The target is the translation elongation factor EF1B beta/delta subunit guanine nucleotide exchange domain-containing protein, from a eukaryote.

Target sequence: MAAVGKSSVLLDVKPWDDETDMVKPEEAVRSVEKEGLTWGASKLVPVGFGVNKLQIMITVVDELVSVDDLIEDCLCAEPVNEYVQSCDIASFNKI

Starting minibinder sequence: NMLSATIEFLELFQILFFAPLWREYRRALRAVEENGGKATEEEERYIEGLKAFIMKTNRKLHRMLTELKKIRRALQ

Predicted starting complex, target first:
Amino acid sequence: MAAVGKSSVLLDVKPWDDETDMVKPEEAVRSVEKEGLTWGASKLVPVGFGVNKLQIMITVVDELVSVDDLIEDCLCAEPVNEYVQSCDIASFNKI
Amino acid sequence: NMLSATIEFLELFQILFFAPLWREYRRALRAVEENGGKATEEEERYIEGLKAFIMKTNRKLHRMLTELKKIRRALQ
Repeated sequence: MAAVGKSSVLLDVKPWDDETDMVKPEEAVRSVEKEGLTWGASKLVPVGFGVNKLQIMITVVDELVSVDDLIEDCLCAEPVNEYVQSCDIASFNKI
Repeated sequence: NMLSATIEFLELFQILFFAPLWREYRRALRAVEENGGKATEEEERYIEGLKAFIMKTNRKLHRMLTELKKIRRALQ
């Protein structure tokens, strides 16, 4: 019997500018709810010139959540893209 | 290596290039809100055009960065 396939994914979330309160991008991404998606721990990582990116861990049920689709359809779309310039996969590990 | 340096440069460029444009977009929106939410036709055209430029240009750069990162992973 196969267990439910899950993946641990680290996302890099970048703001539009250096003046953005990084609480806003985090709240915006966490507002996205989907079956099989769990939001985990996050941290701020400096990228230079006073700008931070948000690194945030998610766990996804592989059969329910396409991470590429989540990024394109939700995290980089309205209304989240008012706070999120871009979102990329930093690491992807099947668990 | 050259690919990793290029990706890092473009990521930083993306943020630095769009930051002043995004700030100007937000400034223009705030000015309309402070004026009772009424924009002239000229202001509406400006705001809509600026937003469209930012979103369209950002999408193109992001897609290019995504492809470069995919190539980097394939070479690891």

All structures here are computed, and all effects on binding are estimates that remain untested by experiment.

## Variant 1: W22Y

The starting design is the first baseline. In its helix 1, Trp22 rests against target Trp16 and Glu82. With the W22Y substitution, predicted affinity stays about level. Tyrosine still meets Trp16 and adds a hydrogen bond to the Glu82 backbone, which may make up for its smaller ring. The baseline keeps tryptophan.

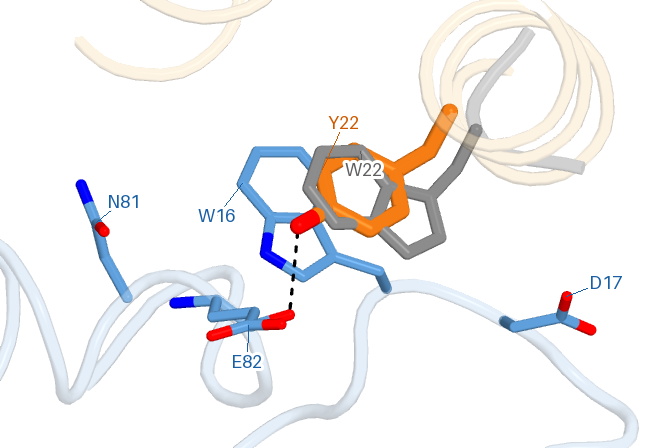
W22Y, with the old side chain in gray, the new one in orange, and target Trp16, Asp17, Asn81 and Glu82 in blue. Here and below, any dashes link polar atoms that lie close in one sampled model; a bond that most other predictions lack is treated as absent in the text.

## Variant 2: L16F

Binder Leu16, in helix 1, lies against target Phe49. Once L16F is made, the binder is expected to bind much as before. Phenylalanine reaches target Val51 as well as Phe49, but the extra nonpolar contact seems to add little, and leucine stays.

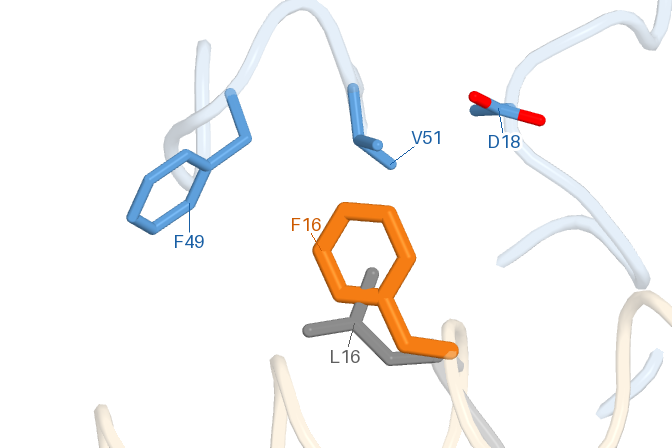
L16F beside target Asp18, Phe49 and Val51.

## Variant 3: R23S

Binder Arg23 faces an acidic target loop from helix 1, forming a salt bridge with Asp18 and touching Glu19. Introducing R23S leaves modeled affinity about the same. Serine has no lasting target contact, while binder Lys51 gains a salt bridge to target Glu82. Either arginine contributes little or the new bridge compensates. The baseline is unchanged.

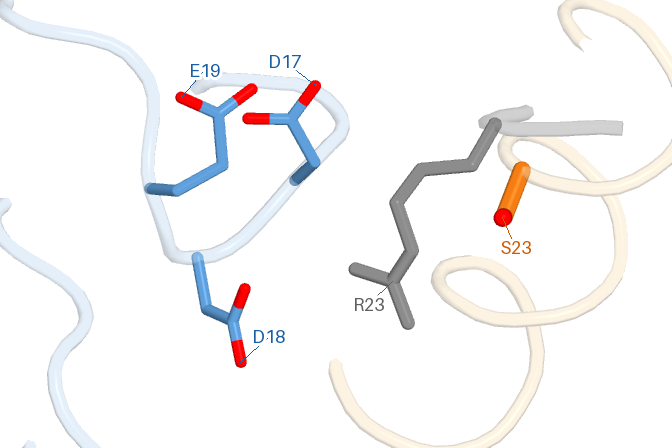
R23S with target Asp17, Asp18 and Glu19.

## Variant 4: G49N

Gly49, in binder helix 2, has no stable contact with the target. For G49N, the prediction points neither up nor down. Asparagine finds no partner either, probably because the position lies away from the interface, and it is not kept.

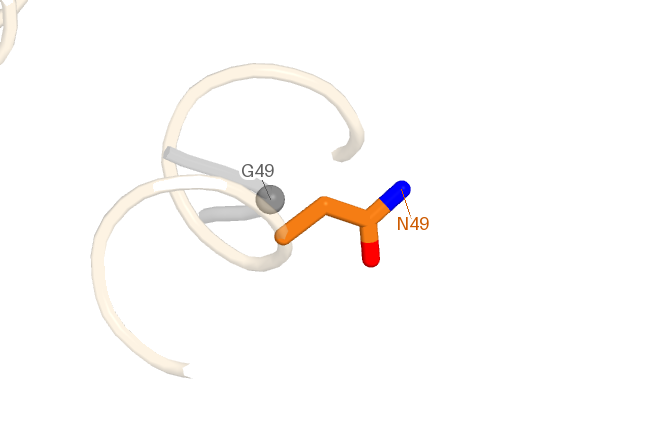
G49N, with no target residue near enough to be drawn.

## Variant 5: W22L

This substitution puts a branched aliphatic side chain where binder Trp22 meets target Trp16 and Glu82. In the event of W22L, predicted affinity falls sharply, so tryptophan stays. The variant cannot be placed reliably on the target, leaving no contacts to interpret. One possibility is that leucine suffers from offering neither an aromatic face nor a hydrogen-bonding group.

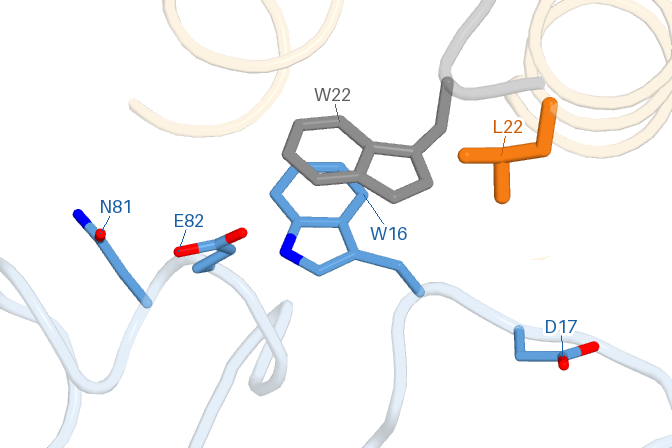
W22L with target Trp16, Asp17, Asn81 and Glu82.

## Variant 6: I54V

Binder Ile54 presses on target Trp16 from helix 2. Once I54V shortens it, the binder is predicted to hold the target about as tightly. Valine still reaches Trp16, which may be why the lost carbon matters little. Nearby, binder Lys51 switches its salt bridge from target Glu78 to Glu82. Isoleucine is retained.

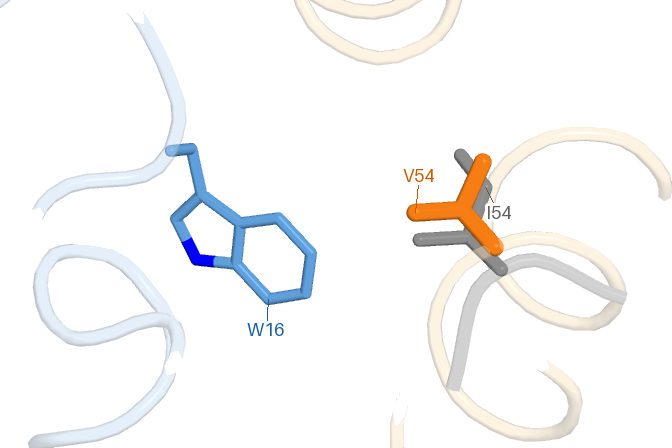
I54V next to target Trp16.

## Variant 7: K69E

Binder Lys69, in helix 2, pairs with target Asp88 but also sits near the positive target Lys14. Reversing its charge with K69E keeps computed affinity roughly where it was. Glutamate loses the salt bridge and lies near the negative Asp88. With both charges present on this patch, neither sign seems clearly preferred, and lysine stays.

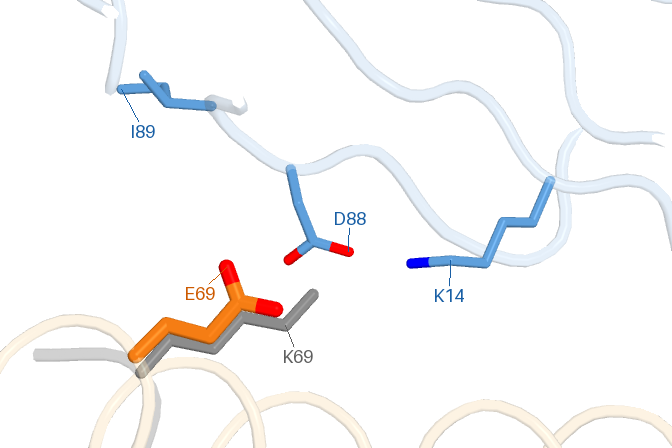
K69E with target Lys14, Asp88 and Ile89.

## Variant 8: W22S

Here a small polar residue replaces the binder tryptophan that touches target Trp16 and Glu82. The forecast for W22S is essentially no change in binding. Serine touches target Trp16 and hydrogen-bonds to Asp17, while binder Arg26 gains a salt bridge to Asp17 and a hydrogen bond to target Thr20. These polar contacts may offset the missing ring in a way leucine cannot. The baseline still carries Trp22.

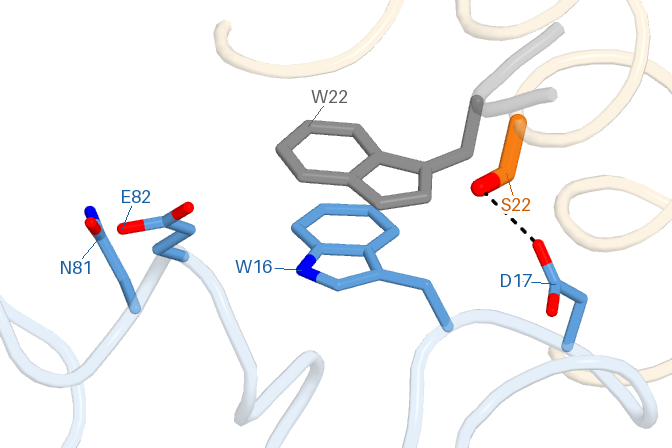
W22S among target Trp16, Asp17, Asn81 and Glu82.

## Variant 9: R23K

Binder Arg23 bridges to target Asp18 and leans on Glu19, and lysine preserves its positive charge. With R23K, affinity is predicted to rise greatly, and this variant becomes the baseline.

Lysine forms salt bridges with both Asp18 and Glu19 and lies against target Asp17. Binder Arg26 also gains bridges to Asp17 and Glu19, and binder Lys51 gains one to target Glu82. The shorter side chain probably lets the acidic loop engage two positive residues together.

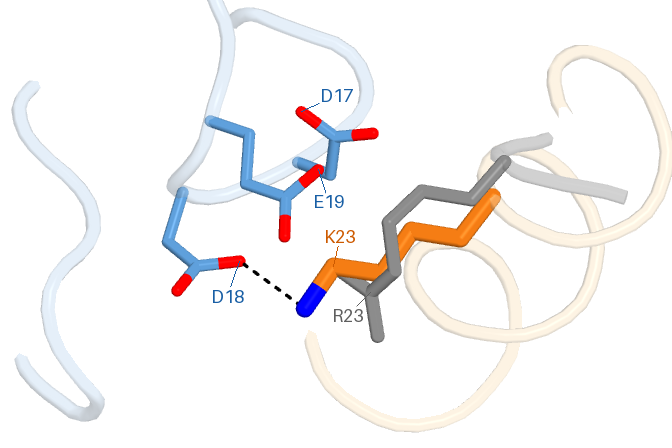
R23K facing target Asp17, Asp18 and Glu19.

## Variant 10: N58F

Binder Asn58, in helix 2, touches target Trp16 and hydrogen-bonds to both the backbone and side chain of target Gln85. Once N58F is made, the binder is expected to bind more loosely. The ring touches both residues but cannot form those hydrogen bonds, and binder His62 loses its bond to the target Cys87 backbone. Nonpolar bulk appears a poor replacement for this polar anchoring, so asparagine stays.

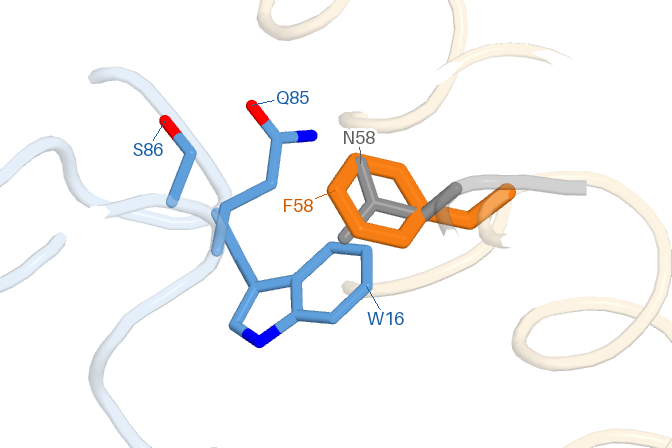
N58F with target Trp16, Gln85 and Ser86.

## Variant 11: F18V

Binder Phe18 meets target Trp16 from helix 1. Introducing F18V lowers predicted affinity. Valine still touches Trp16, but presumably covers its broad ring less well than phenylalanine does. Contacts from binder Lys51 to target Glu82 and from binder Met55 to target Asn81 also disappear. The substitution is dropped.

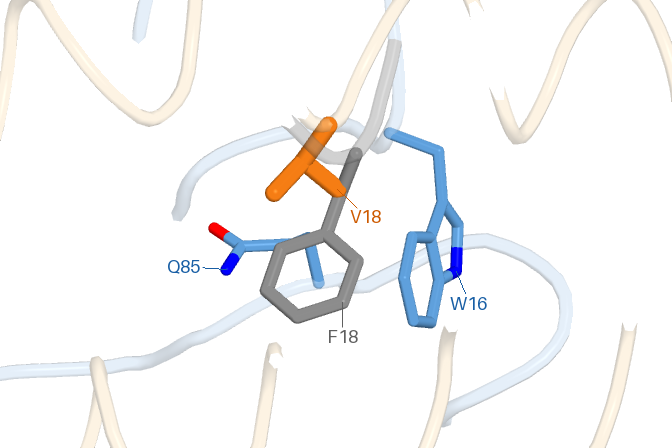
F18V near target Trp16 and Gln85.

## Variant 12: L12M

Leu12, in binder helix 1, sits against Phe49 in a target loop. For L12M, modeled binding shows no real movement. Flexible methionine keeps the same contact, suggesting that this spot does not demand an exact shape. Leucine remains in the baseline.

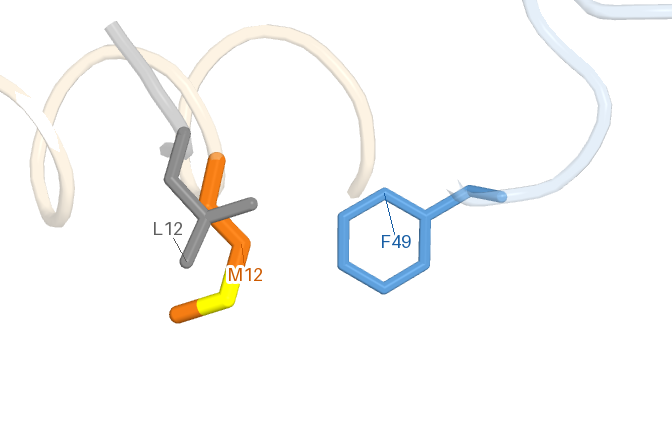
L12M beside target Phe49.

## Variant 13: L12Y

An aromatic ring now replaces binder Leu12 opposite target Phe49. In the event of L12Y, affinity is expected to stay about the same. Tyrosine maintains the contact, while binder Asn58 loses its hydrogen bond to the target Gln85 side chain. Pairing two rings brings no evident advantage, and tyrosine is not carried forward.

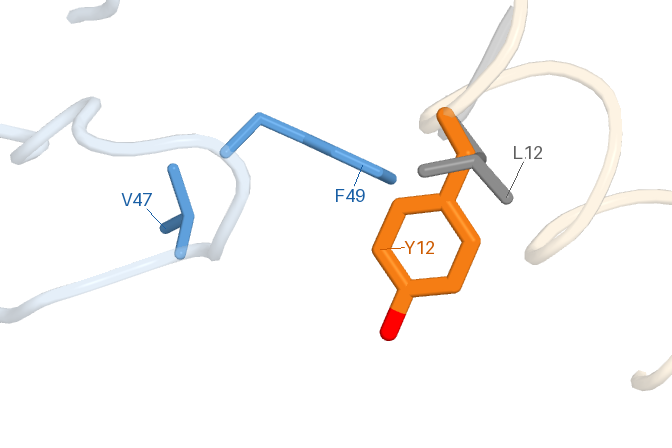
L12Y with target Val47 and Phe49.

## Variant 14: K23H

Binder Lys23 touches target Asp17 and pairs with Asp18 and Glu19. Once K23H is in place, the binder is predicted to bind far more weakly. Histidine only grazes these residues, and binder Arg26 loses its bridges to the same loop. Being shorter and mostly uncharged at neutral pH, histidine probably cannot sustain the network. Lysine stays.

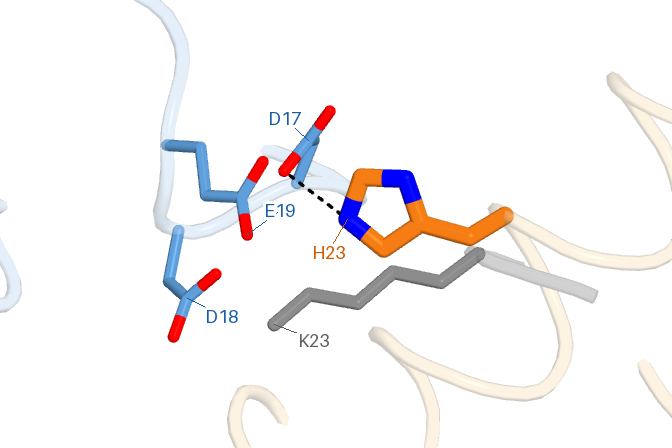
K23H with target Asp17, Asp18 and Glu19.

## Variant 15: K51R

In the baseline, Lys51 of binder helix 2 forms a salt bridge with target Glu82. Introducing K51R raises computed affinity, and it joins R23K in the baseline. Arginine pairs with target Glu78 as well as Glu82. Its broad guanidinium group likely spans the two carboxylates more readily than the single amino group of lysine.

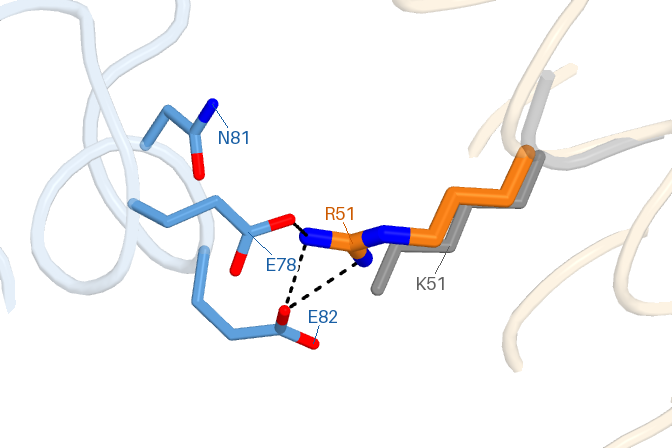
K51R with target Glu78, Asn81 and Glu82.

## Variant 16: R26L

Binder Arg26, about a turn beyond Lys23 in helix 1, pairs with target Asp17. For R26L, the predicted direction of binding is downward. Leucine makes no persistent target contact, and binder Ala19 and Lys23 lose some of their packing against the acidic loop. The arginine's charge and reach seem to help secure this region, so it is retained.

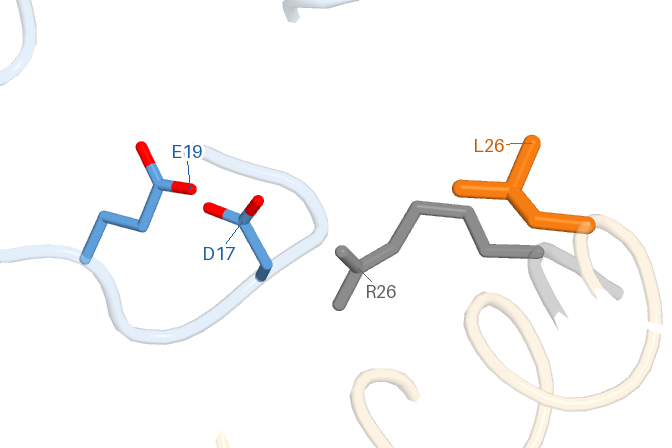
R26L with target Asp17 and Glu19.

## Variant 17: I15L

In the current baseline, Ile15 of binder helix 1 only brushes target Val47 and Val51. With I15L, affinity is predicted to increase, and the substitution is kept. Leucine settles against Val51, and binder Gln14 gains a backbone hydrogen bond with target Gln85, although binder Asn58 loses its packing there. Moving the branch point farther from the backbone may improve the fit to this nonpolar patch.

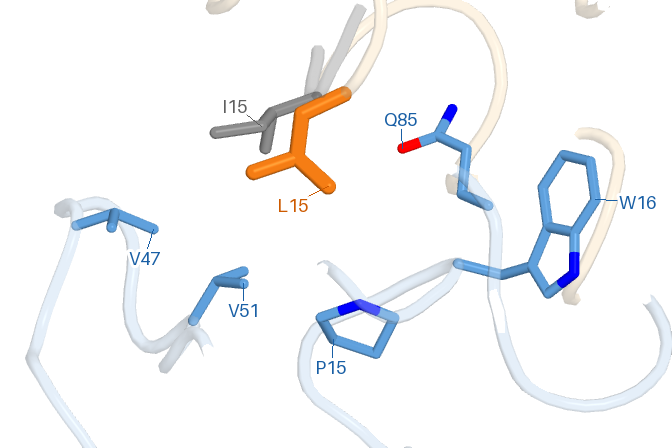
I15L with target Pro15, Trp16, Val47, Val51 and Gln85.

## The resulting design

The best design of the series carries I15L, R23K and K51R, and its predicted binding is far better than that of the starting design.

Final sequence: NMLSATIEFLELFQLLFFAPLWKEYRRALRAVEENGGKATEEEERYIEGLRAFIMKTNRKLHRMLTELKKIRRALQ

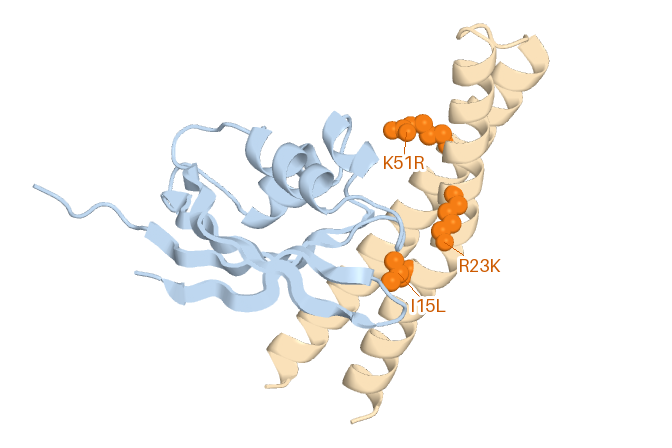
The whole final complex, with the target in pale blue, the binder in pale orange, and the side chains from I15L, R23K and K51R as orange spheres.

## What the target wants from a binder

The predictions favor a nonpolar center flanked by positive charges. Binder Phe18, Trp22, Ile54, Met55 and Asn58 gather around target Trp16. Position 18 does better with an aromatic ring than with valine, and position 58 with asparagine, which hydrogen-bonds to target Gln85, than with phenylalanine. Position 22 accepts tryptophan, tyrosine or serine, but leucine carries a large predicted cost.

Against target Phe49 and Val51, leucine is preferred to isoleucine at binder position 15, while the larger side chains tried at 12 and 16 make little difference.

Among the charges, shape appears to matter along with sign. The models favor binder Lys23 and Arg26 opposite the target loop from Asp17 to Glu19, and binder Arg51 opposite target Glu78 and Glu82. They argue against histidine at 23 and leucine at 26, both of which give up salt bridges to the acidic loop.